# Fitting an antibody to an acidic surface

A protein surface that mixes carboxylates with nonpolar and aromatic side chains poses a chemical problem. Burying nonpolar groups is usually favorable, but stripping water from the neighboring acids costs energy unless the binder offers hydrogen bonds or countercharges. Here an antibody Fv faces such a site on a THUMP domain-containing protein.

Target: EVIMGYQGEMSLKGLNRNQFESTMMKILRYRLKTVGKFRVYCTQSTFYMEPEEDDIDMDLAFERVSKVFGLAALSRAVVCEKDFDTICQTAEDYLGDSLHGIKTFKVEARRSDKTFPMTSPELMRELGAYLLGRHNYLRVDVKNPQFKVIVEIRDYGAYIHGPKIPGEGGLPVGTSGR

Starting antibody: VH: DVQLQESGPSLVKPSQTLSLTCSVTGDLKFKHRWSWIRKFPGNRLEYMGYVSPLGKTDYNPSLKSRISITRDTSKNQYYLDLNSVTTEDTATYYCANKGLKYWGQGTLVTVSA VL: DIVLTQSPATLSVTPGNSVSLSCRASQSVKIFLHWYQQKSHESPRLLIKFISTLLSGIPSRFSGSGSGTDFTLSINSVETEDFGMYFCQQAYSPNLTFGGGTKLEIK

A model of the two together, with the target as the first chain:
Amino acid sequence: EVIMGYQGEMSLKGLNRNQFESTMMKILRYRLKTVGKFRVYCTQSTFYMEPEEDDIDMDLAFERVSKVFGLAALSRAVVCEKDFDTICQTAEDYLGDSLHGIKTFKVEARRSDKTFPMTSPELMRELGAYLLGRHNYLRVDVKNPQFKVIVEIRDYGAYIHGPKIPGEGGLPVGTSGR
Amino acid sequence: DVQLQESGPSLVKPSQTLSLTCSVTGDLKFKHRWSWIRKFPGNRLEYMGYVSPLGKTDYNPSLKSRISITRDTSKNQYYLDLNSVTTEDTATYYCANKGLKYWGQGTLVTVSA
Amino acid sequence: DIVLTQSPATLSVTPGNSVSLSCRASQSVKIFLHWYQQKSHESPRLLIKFISTLLSGIPSRFSGSGSGTDFTLSINSVETEDFGMYFCQQAYSPNLTFGGGTKLEIK
Repeated sequence: EVIMGYQGEMSLKGLNRNQFESTMMKILRYRLKTVGKFRVYCTQSTFYMEPEEDDIDMDLAFERVSKVFGLAALSRAVVCEKDFDTICQTAEDYLGDSLHGIKTFKVEARRSDKTFPMTSPELMRELGAYLLGRHNYLRVDVKNPQFKVIVEIRDYGAYIHGPKIPGEGGLPVGTSGR
Repeated sequence: DVQLQESGPSLVKPSQTLSLTCSVTGDLKFKHRWSWIRKFPGNRLEYMGYVSPLGKTDYNPSLKSRISITRDTSKNQYYLDLNSVTTEDTATYYCANKGLKYWGQGTLVTVSA
Repeated sequence: DIVLTQSPATLSVTPGNSVSLSCRASQSVKIFLHWYQQKSHESPRLLIKFISTLLSGIPSRFSGSGSGTDFTLSINSVETEDFGMYFCQQAYSPNLTFGGGTKLEIK
């Protein structure tokens, strides 16, 4: 399991991006220090916070970093092999409990690694079918789903998570995480 | 790639518990979900269940009252316990990932008085 | 449980000829149908995922087709190394199930 922190449109502030990212990583490392050992790095406007030991309290870790100023949004994700069968199993294992007690959902897929053999529409359609087969009480609502299952195919692996959580500092403009 | 090896006794008496270990080595870049499958005399394959890296389990309903699959992530080992065995539990037992791509070599377990 | 029925139970073929193996499901398994080969004294080997996707390292003479409930594994120009058992397996329902197998043997 990994925590992903997303930068907003802050690059338009005229500030040194490298200095901002370096400062953010220092703050994130400090906030995580008392929870456990984490690897913290940033690529392409995404901060990754990966646990380096077992038995880390990830609920506490997420709570601590969710309060950090400068993040537009956060998510808790799992990473798996870029293999559709594995993606299906991982999505069910990680998010299956979150699908209980709701009636509508949607699968969203993003592919920064274009070499993956399925297109985003194919991924959304076929993962949706897999989850419906295990959760026959659900229906797909592309317009206003109660829960989003999100798959991001990146260079390192496939990242699977639920809806992003808004970060701190956006309260006066609370629609910015939309 | 990943290598798996089953280990445990080859002979178990009826009413006892069958206990097997799966040892996993190789490229563990990603954490896997590990399953147990058995092959009966006569070439019938039966999925038994799996355990996830976080300890989540799901078992074949026909075995649910007798089966336990557990893990020790520090040793990269996964365990099968099957209680109250009978001669009908004689089979070759395999560990495999949940996607059933990586398989162990299999170990024959005979249940006999 | 979803029952997979494979036919024929045994298929005898002369090397160089082509064969087709059938798998029928008791209900739709969508695309979640896989094929395995198992030779004597070996572990099962995954050949094809999701009806028709060949795994890396599997010879191109193997192919899969079908939809919903009716599936076929085809071997074009059978080689001596292809003899053994072939199983289909569904991953649509949580309780994974296998077909009874087809034995491919030399004629």

All structures and binding effects below are computed predictions rather than measurements. H: and L: mark the heavy and light chains, each numbered sequentially, and target residues have no prefix. Each mutant is compared with its parent, the best design so far.

## 1. H:K29I/H:K56E

In the starting design, H:K29 rests against Y156, and H:K56 hydrogen-bonds to the D93 backbone. Replacing both lysines is expected to reduce affinity sharply, so the parent stays. No reliable binding pose emerges. A glutamate near D93 may be repelled, though either substitution could be responsible.

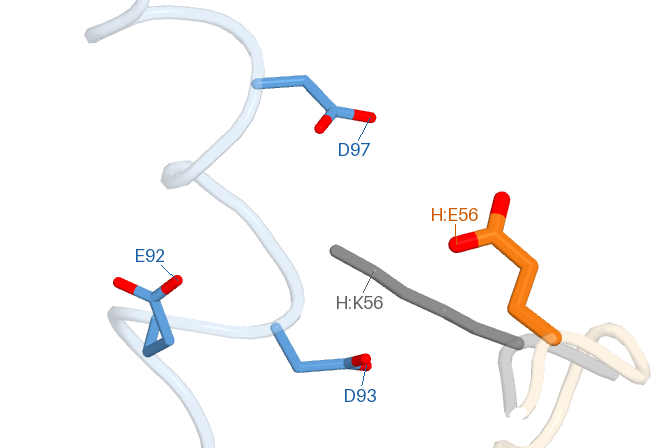
H:K56E overlaid on the parent's pose, with the old side chain gray, the new one orange, and target residues E92, D93 and D97 blue. Dashes in these pictures mark polar contacts in a single prediction; the text goes by what most predictions agree on, which may be fewer bonds.

## 2. H:K31N/H:G99A/L:S93G

H:K31 has no steady target contact, H:G99 grazes D85 and Q89, and the L:S93 backbone hydrogen-bonds to R134. This mutant is expected to enhance affinity and becomes the parent.

Alanine also brushes T86, and glycine keeps the R134 bond, while H:K56 loses its bond to D93. These small shifts do not clearly explain the gain.

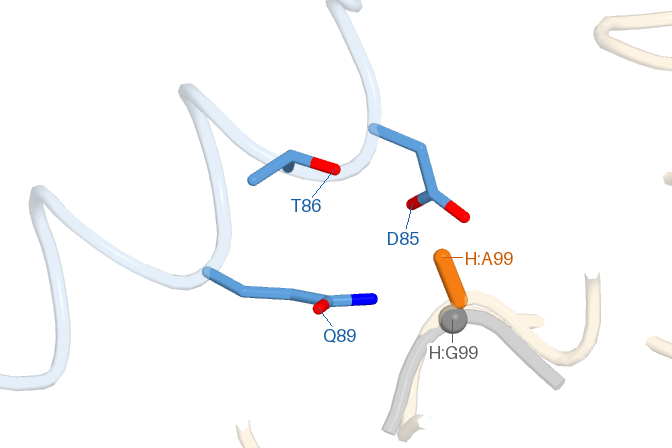
H:G99A beside D85, T86 and Q89.

## 3. L:F50L/L:Y92F

L:F50 lies against F84 and D85, and L:Y92 against G133. Predicted affinity is essentially unchanged, and the parent is retained.

Leucine keeps only F84, while phenylalanine meets Y130 and makes a backbone hydrogen bond to R134. L:K49 loses its salt bridge to D85, so gains and losses may cancel.

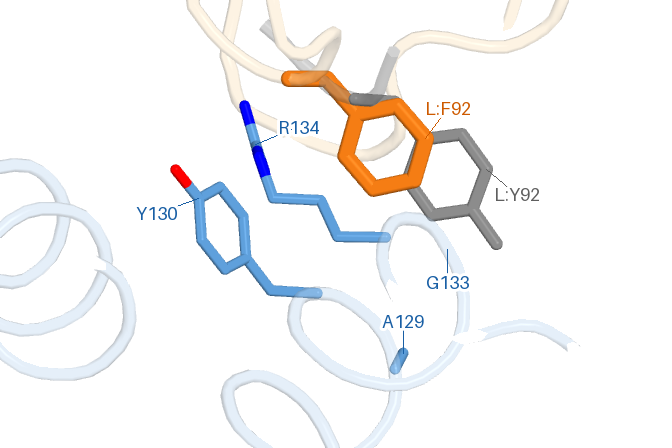
L:Y92F with A129, Y130, G133 and R134.

## 4. L:F32S/L:Y92R

The L:F32 ring touches F84, C88 and Y130, while L:Y92 meets G133. The pair is expected to reduce affinity greatly and is dropped. The model cannot place the antibody with confidence, perhaps because two polar side chains cover this largely nonpolar patch poorly.

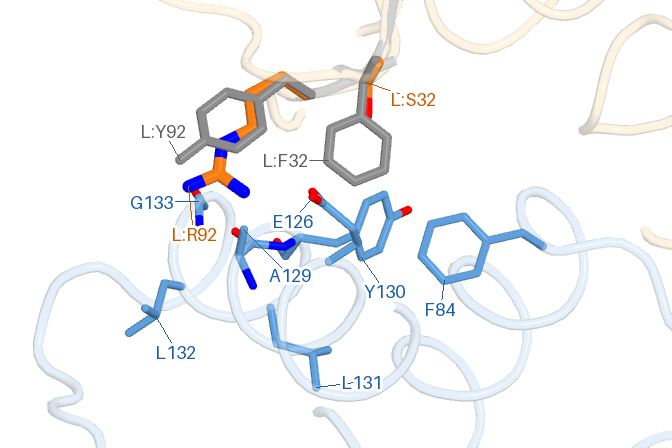
L:F32S/L:Y92R overlaid on the parent's pose near F84, Y130 and G133.

## 5. H:H32K/H:K56R

H:H32 just reaches E81, and H:K56 leans on D93. These substitutions are expected to reduce affinity severely, and neither is kept. With no dependable pose, the cause is unclear, but placing basic residues near acids is evidently not enough.

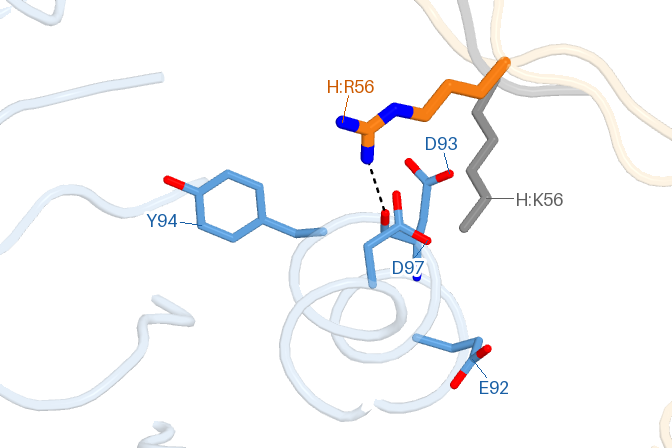
H:K56R near E92, D93, Y94 and D97.

## 6. H:D58S/L:A91I

H:D58 makes no lasting contact, and L:A91 hydrogen-bonds to R134 through its backbone. The combination is expected to enhance affinity greatly, making it the new parent.

Contacts at both positions are unchanged. Elsewhere, H:S52 meets D93, H:L54 meets V78 and H:K98 meets E81, while H:F30 releases G157 and H:R33 releases T90. Removing a negative charge may ease repulsion, or isoleucine may adjust the fit, but the two effects cannot be separated.

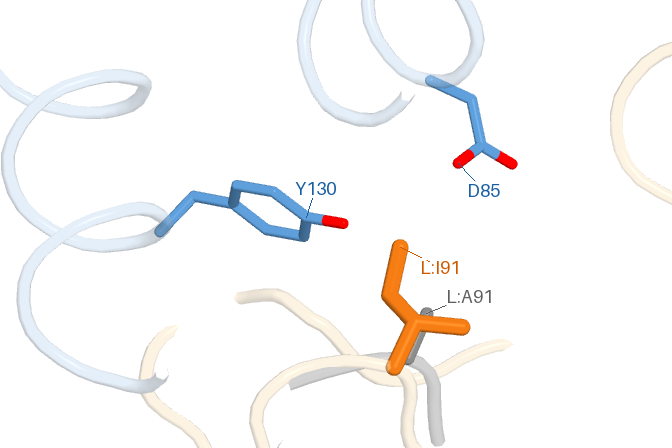
L:A91I with D85 and Y130.

## 7. H:F30N/H:Y50K/H:K98R

H:F30 nestles against V79, C80, E81 and Y156. H:Y50 hydrogen-bonds to D93, and H:K98 forms a salt bridge with E81. A large reduction in affinity is expected, so the parent stands.

Both new basic residues make salt bridges, but asparagine only skims E81, and H:K29 loses Y156. Lost nonpolar packing is the likeliest cost.

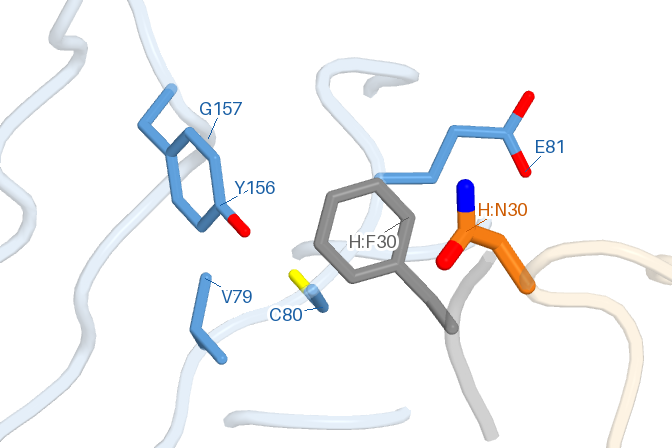
H:F30N with V79, C80, E81 and Y156.

## 8. H:L28I/H:L54F/H:K56R

H:L28 has no steady partner, and H:L54 touches V78 and Y94. H:K56 contacts D93 and hydrogen-bonds to the E92 backbone. Affinity is expected to hold level, and the substitutions are not adopted.

Phenylalanine adds contact with D93, and arginine gains a D93 backbone bond and a salt bridge to D97. The cost of shedding water may offset these additions. Tolerance of H:K56R here casts suspicion on H:H32K in mutant 5, although the parents differ.

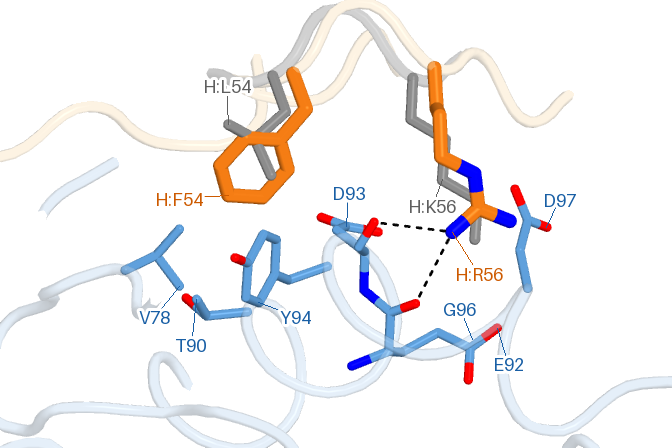
H:L54F/H:K56R near V78, E92, D93, Y94 and D97.

## 9. H:L54H/H:A99S/L:H34Y

H:L54 covers V78 and Y94, H:A99 sits against D85, and L:H34 hydrogen-bonds to that same aspartate. Predicted affinity stays about the same, as does the choice of parent.

Serine hydrogen-bonds to D85 and Q89, and tyrosine preserves a bond to D85, but histidine scarcely reaches V78. New polar contacts may balance the lost packing.

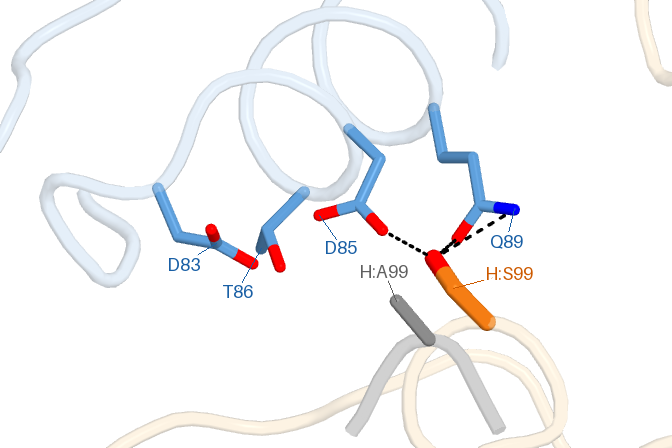
H:A99S among D83, D85, T86 and Q89.

## 10. H:F30L/L:F32G

H:F30 contacts V79, C80, E81 and Y156, while L:F32 lies on A129 and Y130. Removing both rings is expected to reduce affinity steeply, and the mutant is discarded. No trustworthy pose results, plausibly because two separate nonpolar patches lose coverage at once.

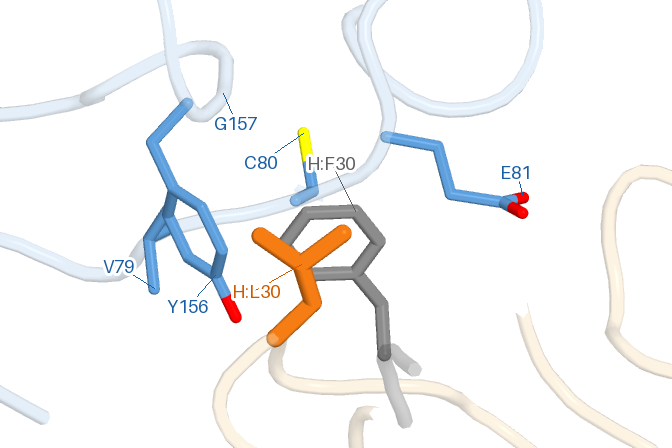
H:F30L beside V79, C80, E81 and Y156.

## 11. H:F30L/H:S52K/L:P94K

H:F30 occupies the same patch, H:S52 touches D93, and L:P94 brushes G133 and R134. Together the substitutions are expected to reduce affinity substantially, leaving the parent in place.

Leucine keeps all four partners, and H:K52 touches D93 without a salt bridge. H:K56 loses D93, and L:F32 loses A129. Crowding around D93, repulsion between L:K94 and R134, or leucine's smaller surface could each contribute.

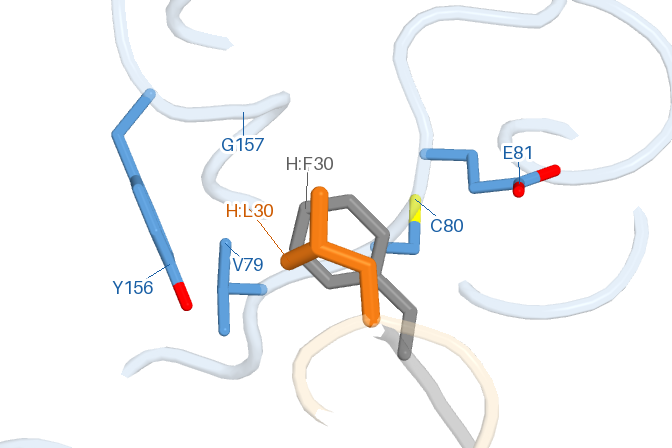
H:F30L with V79, C80, E81, Y156 and G157.

## 12. H:R33K/H:A99G/L:F32L

H:R33 lies along Q89 and forms a salt bridge with D93. H:A99 meets D85, and L:F32 meets A129 and Y130. This set is expected to reduce affinity greatly and is not carried forward. Its pose is uncertain. All three side chains shrink, which may loosen the fit.

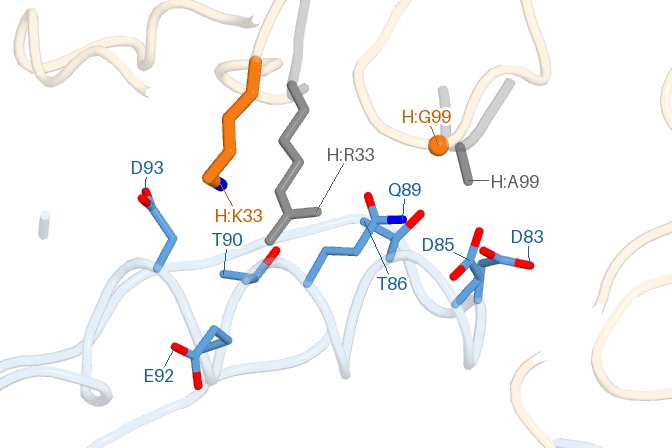
H:R33K/H:A99G near D85, Q89 and D93.

## 13. H:R33N/H:A99M/L:P94I

H:R33 engages Q89 and D93, H:A99 touches D85, and L:P94 grazes G133 and R134. No appreciable change in affinity is expected, so the parent remains.

Asparagine hydrogen-bonds to Q89 and D93, methionine spans D85, T86 and Q89, and isoleucine rests on R134. These contacts may compensate for the missing salt bridge and for hydrogen bonds lost by L:H34 and L:Y92.

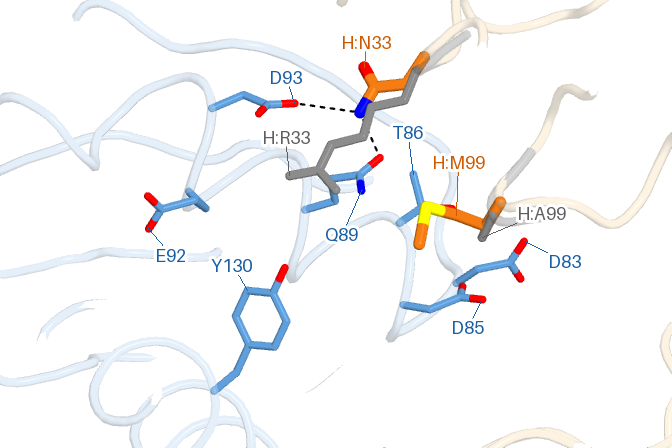
H:R33N/H:A99M with D85, T86, Q89 and D93.

## 14. H:N31K/H:L100E

Neither H:N31 nor H:L100 contacts the target steadily. Restoring the original lysine and introducing glutamate is expected to enhance affinity, and both substitutions are kept.

Lysine still has no steady partner, glutamate only brushes Q89, and H:K98 loses its packing against E81 while keeping the salt bridge. The contacts do not explain the improvement.

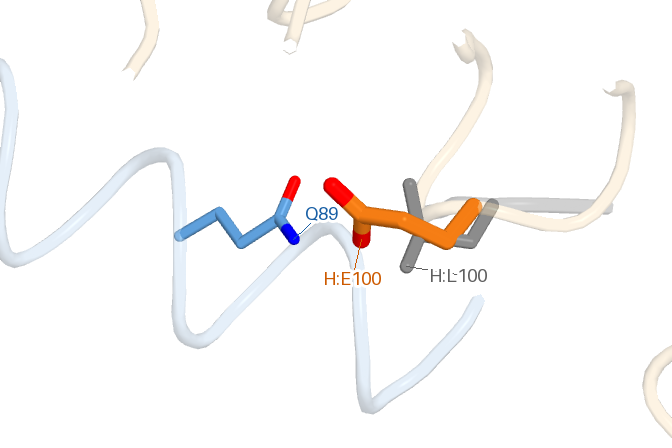
H:L100E beside Q89.

## What this target wants from a binder

Mutant 14 is the best design overall, with far better predicted affinity than the start. Its net substitutions are H:D58S/H:G99A/H:L100E/L:A91I/L:S93G.

Final antibody: VH: DVQLQESGPSLVKPSQTLSLTCSVTGDLKFKHRWSWIRKFPGNRLEYMGYVSPLGKTSYNPSLKSRISITRDTSKNQYYLDLNSVTTEDTATYYCANKAEKYWGQGTLVTVSA VL: DIVLTQSPATLSVTPGNSVSLSCRASQSVKIFLHWYQQKSHESPRLLIKFISTLLSGIPSRFSGSGSGTDFTLSINSVETEDFGMYFCQQIYGPNLTFGGGTKLEIK

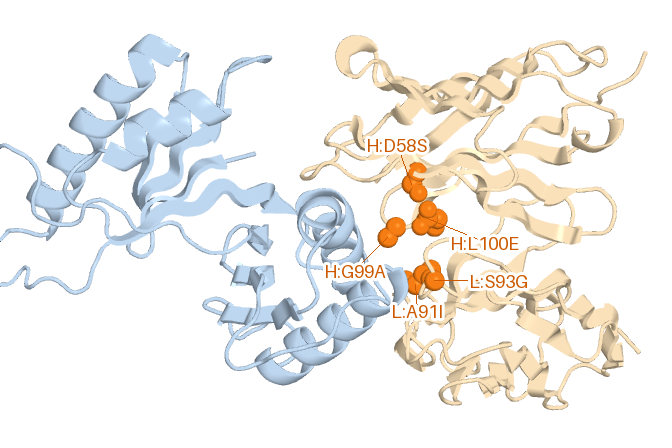
The final complex, with the target pale blue, the antibody pale orange, and side chains that differ from the start as orange spheres.

The predictions favor two aromatic anchors: H:F30 against V79, C80, E81 and Y156, and L:F32 against F84, A129 and Y130. Every mutant replacing either fares much worse, although each also carries other substitutions.

The acids are met by basic or hydrogen-bonding side chains: H:H32 and H:K98 at E81, L:K49 at D83 and D85, H:K56 at E92, and H:R33 and H:Y50 at D93. R134 bonds to the backbone of L:I91, L:Y92 and L:G93, which appears to allow some side-chain variety. H:L54 and H:A99 supply packing but tolerate several replacements in the combinations tested.

The predictions argue against shrinking the aromatic anchors or adding lysines simply because the target is acidic. They favor preserving nonpolar packing alongside well-placed polar partners, since extra hydrogen bonds and salt bridges do not reliably raise modelled affinity.